Minibinder variants against the copper chaperone CopZ

The target is the copper chaperone CopZ: MEKVSLKVKGMSCDHCVKSIEENVGTLNGVERLLVDLEKENVFIEYNVDSVSLDKLKEAIEEQGYEVES

The starting design is a 76-residue minibinder: SERALDEYVDFVVDIAVEAESEENREVLLRNAKFRLRRMLRRMAAGGGMSEEEIERRADEYIEKIKRKFREALARQ

All structures and effects on binding here are computed, so they are plausible guesses rather than measurements.

The Arg38Val mutant, changed in binder helix 2, looks like a step backward in predicted binding. Arg38 only grazes target Glu21, Glu22 and Thr26, and valine keeps no lasting contact. A long, positive side chain may help near these acidic residues even without a salt bridge. The starting design remains the incumbent.

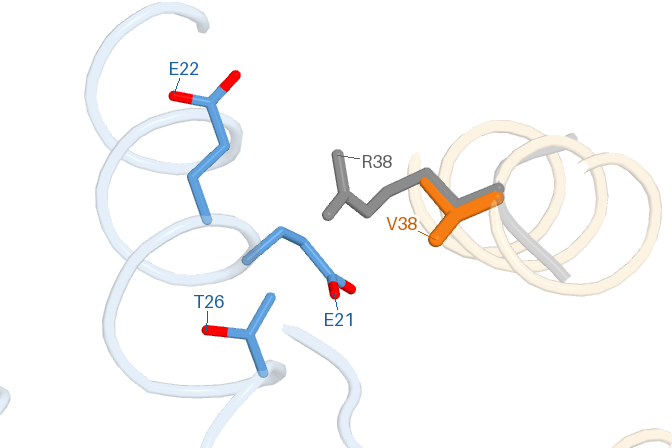
Arg38Val near target Glu21, Glu22 and Thr26, with the old side chain gray, the new one orange and target residues blue. The close-ups each come from a single predicted structure, whose polar contacts are dashed; a bond that most other predictions lack is treated as absent in the text.

It would seem that Ile15Ala, in helix 1, leaves predicted affinity far lower. Ile15 rests against Leu34 and Phe43 on the target's strands, and with alanine the binder cannot be placed reliably. A methyl group is probably too small to cover this hydrophobic patch.

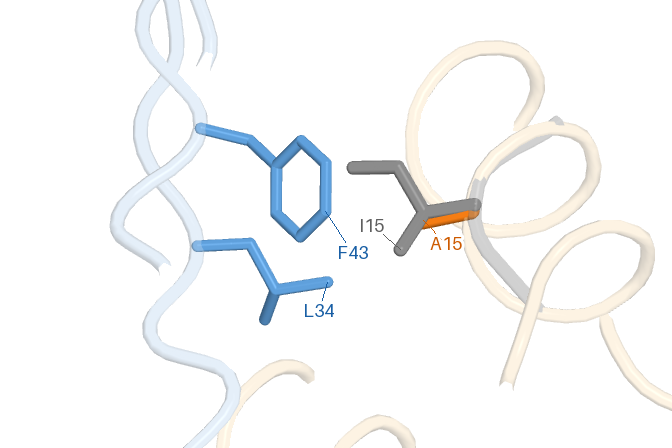
Ile15Ala laid onto the earlier design's pose, with target Leu34 and Phe43.

In the modelled complex, the Glu23Arg variant binds more favorably than the incumbent. Glu23, in helix 2, sits close to the like charge of target Glu38, whereas arginine forms a salt bridge with that loop residue. Relieving the repulsion likely outweighs the loss of a hydrogen bond from binder Arg35 to the backbone of target Gly25. Arg23 is carried forward.

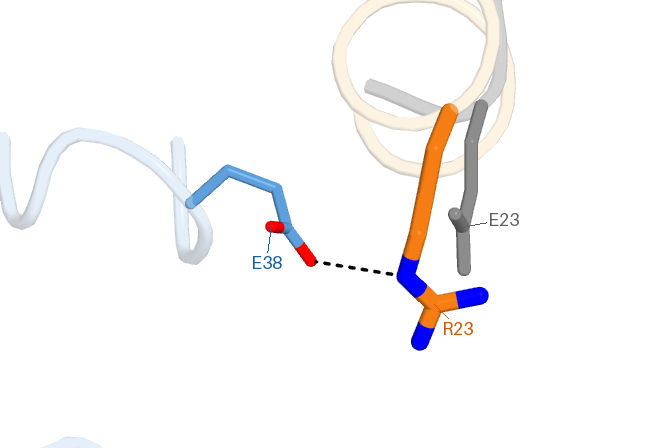
Glu23Arg beside target Glu38.

The Leu28Tyr mutant looks like a large step backward in the predictions. Leu28, in helix 2, lies against target Leu34 and Asp36, and the tyrosine version has no dependable binding position. The ring may fit this space less well than leucine does.

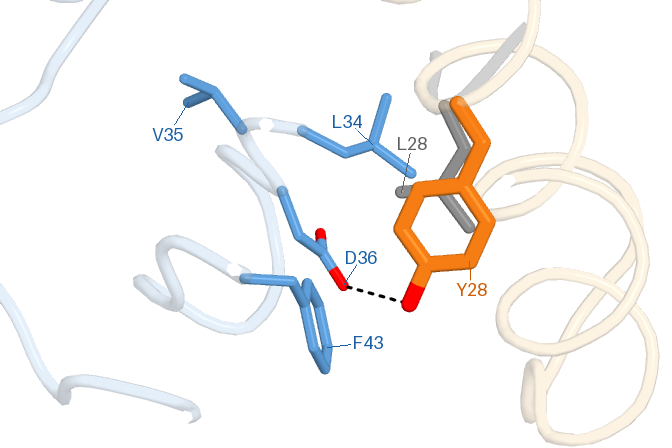
Leu28Tyr with target Leu34, Val35, Asp36 and Phe43.

Together, Glu7Asp in helix 1 and Val27Gln in helix 2 seem to leave predicted affinity higher. The shorter Asp7 gives up a salt bridge and only brushes target Arg32. Val27 contacts target Leu37 and Glu38; glutamine stays against Leu37 and hydrogen-bonds to the Glu38 backbone. Elsewhere, binder Arg35 regains its bond to target Gly25, binder Arg30 loses a salt bridge with target Asp14, and binder Glu20 comes near the like charge of target Glu38. Glutamine's backbone bond is a plausible source of the gain, but neither mutation is tested alone. Both are kept.

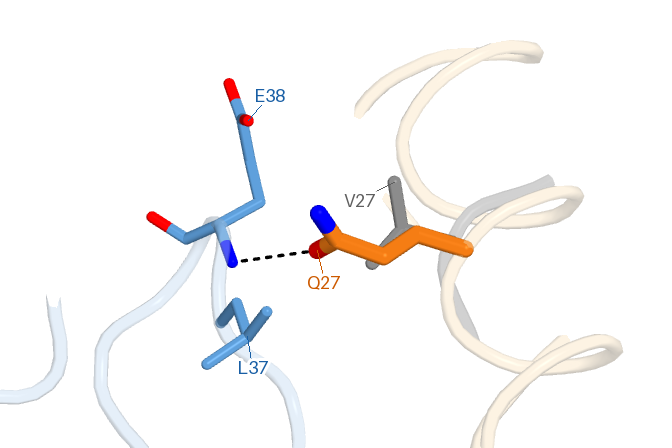
Val27Gln with target Leu37 and Glu38.

As modelled, the variant with Ala4Glu and Phe11Asn, both in helix 1, binds far less favorably than the incumbent. Ala4 has no persistent target contact, while Phe11 lies across target Arg32, Leu33 and Phe43. No trustworthy complex emerges. Losing the ring is the likelier cause, though the pair cannot establish that.

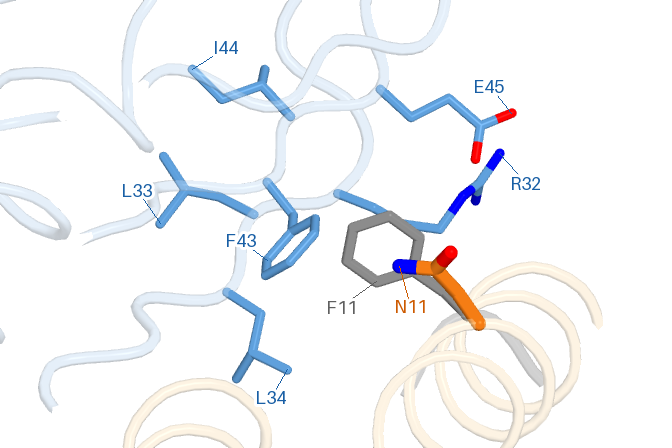
Phe11Asn laid onto the earlier design's pose, with target residues including Arg32, Leu33 and Phe43.

Honestly, the Phe11Gln mutant looks like a major setback for predicted binding. Replacing the ring that covers target Arg32, Leu33 and Phe43 is enough by itself to leave the binder's placement uncertain. A flexible, polar amide presumably cannot stand in for a broad nonpolar surface on these strands.

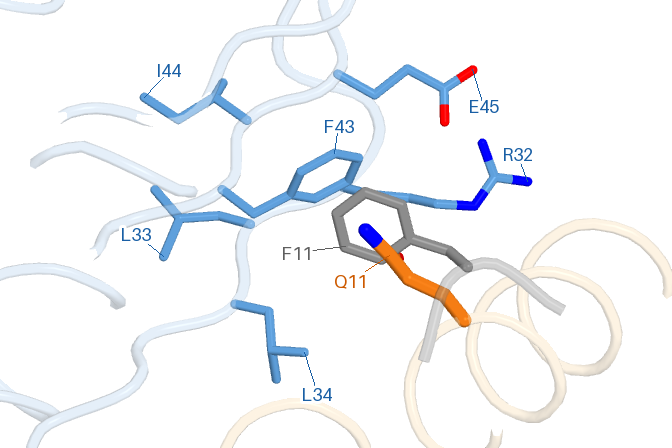
Phe11Gln with target residues including Arg32, Leu33 and Phe43.

Phe11Asp with Ile15Tyr appears to leave computed affinity far lower. Both original helix 1 residues touch target Phe43, and the variant yields no reliable arrangement of the two proteins. Burying a charge and a hydroxyl on that hydrophobic surface is probably costly, though the share of each is unknown.

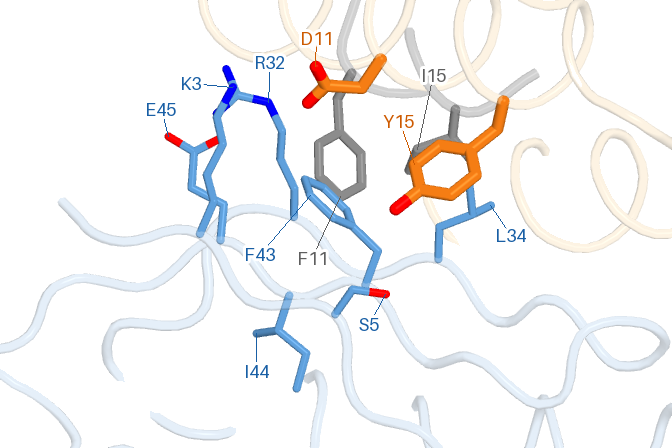
Phe11Asp and Ile15Tyr with target residues including Arg32, Leu34 and Phe43.

In the computed complex, the helix 2 variant with Phe34Ser and Arg35Ile binds much less favorably than the incumbent. Phe34 leans on Lys18 and Glu21 in a target helix, while serine hardly reaches Glu21. Arg35 lies against target Glu21, Arg32 and Leu33, forms a salt bridge with Glu21, and hydrogen-bonds to the backbone of Gly25 and Glu31. Isoleucine retains only the packing against Glu21. Binder Tyr8 also loses its bond to the target Leu33 backbone. New contacts elsewhere, including a salt bridge from binder Asp14 to target Lys3, evidently do not compensate.

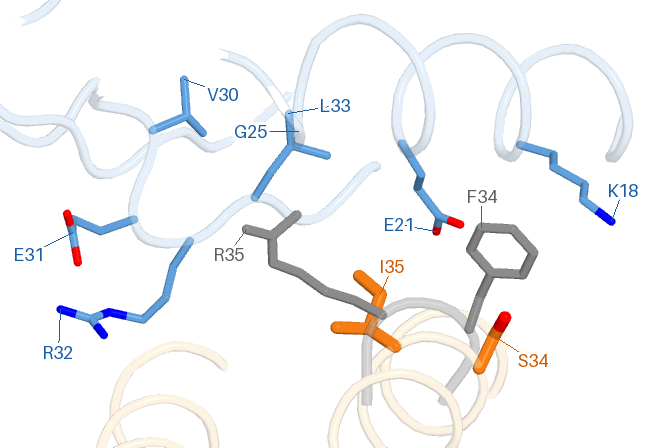
Phe34Ser and Arg35Ile with target residues including Lys18, Glu21, Gly25 and Glu31.

The mutant combining Asn31Trp and Arg35Tyr, also in helix 2, looks much worse in predicted binding. Asn31 touches target Val17 and hydrogen-bonds to the Val35 backbone; tryptophan spreads over target Asp14, Val17 and Lys18 without that bond. Tyr35 stays against target Glu21 and Leu33 but lacks arginine's salt bridge and backbone bonds, and binder Gln27 slips off target Leu37. Aromatic bulk seems a poor substitute for these directed polar contacts.

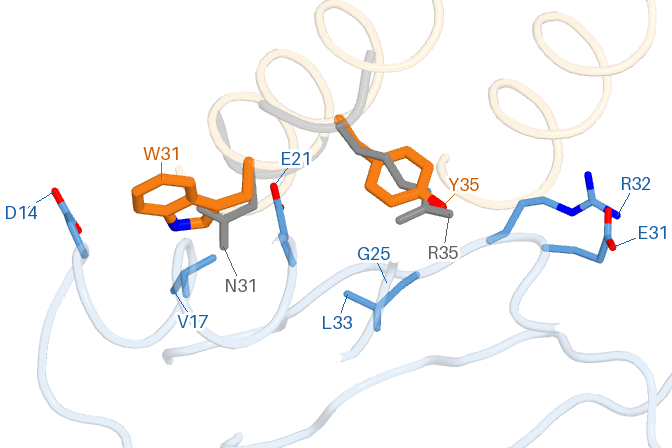
Asn31Trp and Arg35Tyr with target residues including Asp14, Val17, Glu21 and Leu33.

It would seem that Ala19Gln and Glu20Tyr, in the loop after helix 1, leave expected affinity far lower. Gln19 packs against and hydrogen-bonds to target Lys39, which alanine only skims. Tyr20 sheds glutamate's repulsion with target Glu38 but also its contact with Lys39. The backbone hydrogen bonds linking binder Glu18 to target Lys39 and binder Gln27 to target Glu38 disappear too, suggesting that the local gain comes with a poorer fit to this target loop.

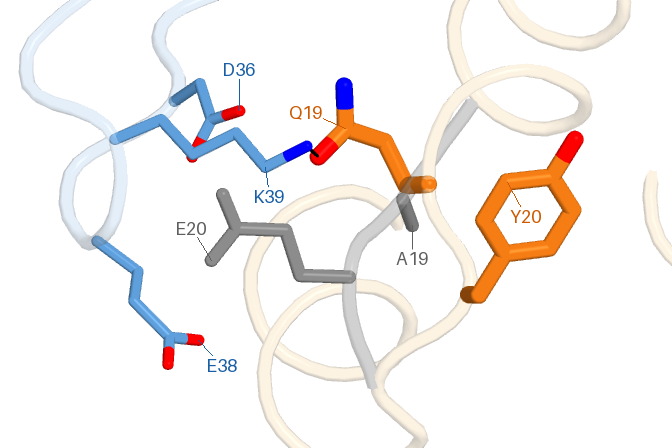
Ala19Gln and Glu20Tyr with target Asp36, Glu38 and Lys39.

Modelled again, now on the current incumbent, the Leu28Tyr variant binds far less favorably. This time tyrosine keeps leucine's contacts with target Leu34 and Asp36, reaches Phe43 and hydrogen-bonds to Asp36. Binder Gln27 also gains a bond to Asp36, and binder Glu20 forms a salt bridge with target Lys39, while binder Glu18 loses its bond to that lysine. These mostly attractive changes do not explain the result.

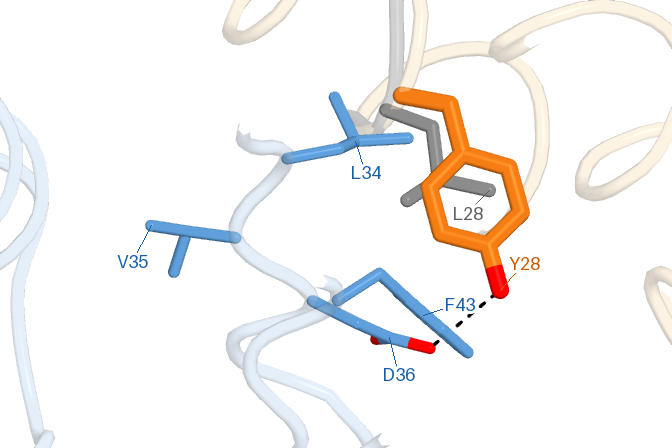
Leu28Tyr beside target Leu34, Val35, Asp36 and Phe43.

The helix 1 mutant with Asp7Asn and Val12Arg looks like a large step backward in computed binding. Asp7 scarcely meets target Arg32, whereas Val12 sits against target Leu34, and the variant cannot be docked with confidence. A long, charged side chain at that small hydrophobic contact is the more obvious suspect, although it is not tested separately.

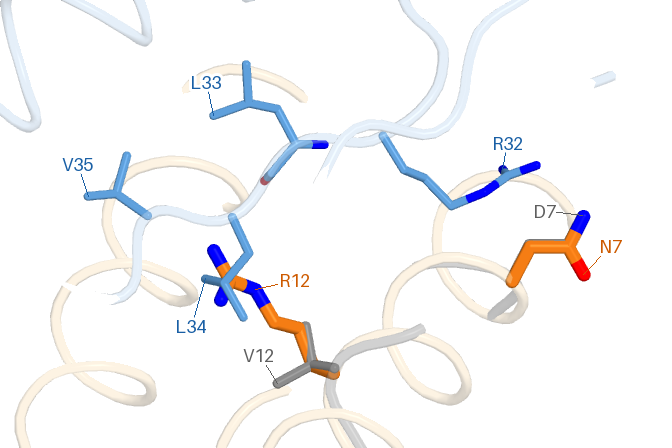
Asp7Asn and Val12Arg laid onto the earlier design's pose, with target Arg32, Leu33, Leu34 and Val35.

Gln27Tyr, in helix 2, appears to leave predicted affinity lower. Glutamine touches target Leu37 and bonds to the Glu38 backbone, while tyrosine finds no stable partner. Binder Glu20 is no longer close to target Glu38, but that relief is apparently not enough. The result supports a role for glutamine's hold on this loop.

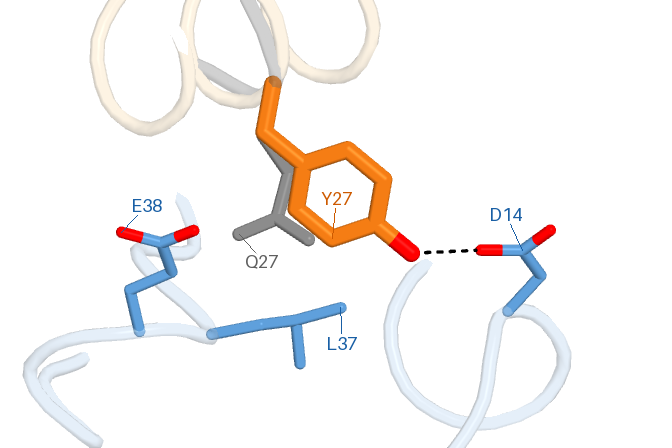
Gln27Tyr with target Asp14, Leu37 and Glu38.

In the modelled complex, the variant with Asp7Glu and Phe69Val binds more favorably than the incumbent. Glutamate's extra methylene restores the starting salt bridge from helix 1 to target Arg32. Position 69, in helix 3, has no sustained target contact with either side chain. The salt bridge is the visible explanation, but an indirect effect of Val69 cannot be excluded. Both mutations are carried forward.

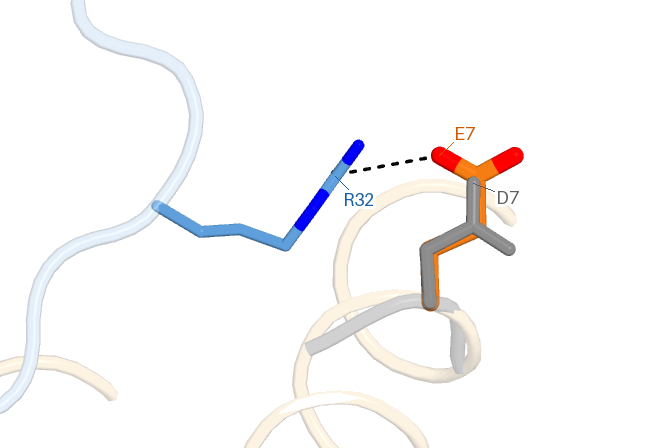
Asp7Glu beside target Arg32.

The helix 2 mutant with Leu28Met and Ala32Asp looks like a severe setback in predicted binding. Leu28 rests on target Leu34 and Asp36, Ala32 lies just within reach of Leu34, and the variant has no convincing placement. Aspartate may put a charge too near that leucine, methionine may fit less well, or both.

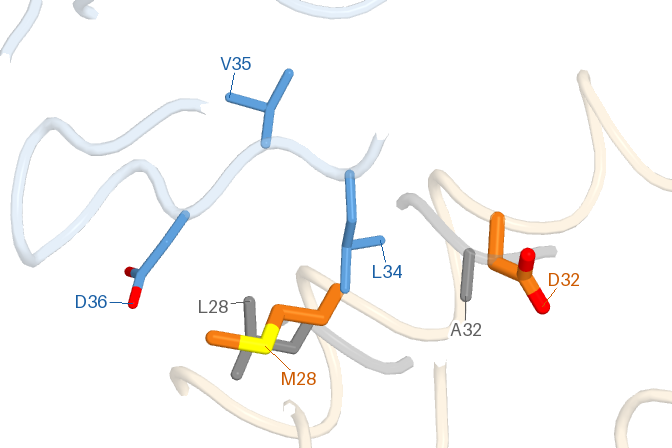
Leu28Met and Ala32Asp with target Leu34, Val35 and Asp36.

The best design overall carries Glu23Arg, Val27Gln and Phe69Val, with position 7 back at glutamate. It is predicted to bind far better than the start, and its interface is modelled with confidence.

Its sequence is: SERALDEYVDFVVDIAVEAESERNREQLLRNAKFRLRRMLRRMAAGGGMSEEEIERRADEYIEKIKRKVREALARQ

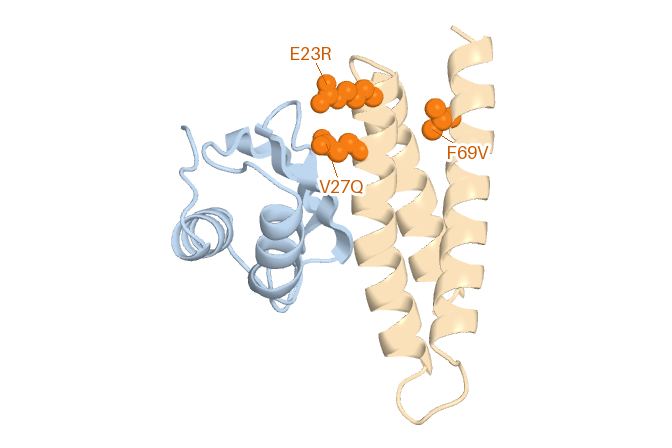
The whole final complex, with the target pale blue, the binder pale orange and side chains that differ from the start as orange spheres.

The predictions favor a binder that covers target Leu34 and Phe43 and their strand neighbors with well-fitted hydrophobic side chains: Phe11, Val12, Ile15 and Leu28. Single mutations argue strongly against a polar residue at 11, a small one at 15 and tyrosine at 28, even when tyrosine adds contacts. Charges at 12 and 32 also look risky, though that evidence comes from paired mutations.

Around this patch, the predictions favor side chains that hydrogen-bond to the target's backbone, as binder Tyr8, Gln27, Asn31 and Arg35 do. Tyr8 is never varied, and glutamine fares better than tyrosine at 27. Paired mutations suggest keeping Asn31, the Phe34 ring and Arg35 against the target helix, and leaving the binder loop at Ala19 and Glu20 as it is beside target Lys39.

At the edges, the predictions favor complementary charge: binder Glu7 facing target Arg32, and binder Arg38 near target Glu21 and Glu22. Arginine is preferred to glutamate at binder position 23, but its salt bridge with target Glu38 is not among the final design's steady contacts, so avoiding a negative charge at 23 may matter more than forming that particular pair.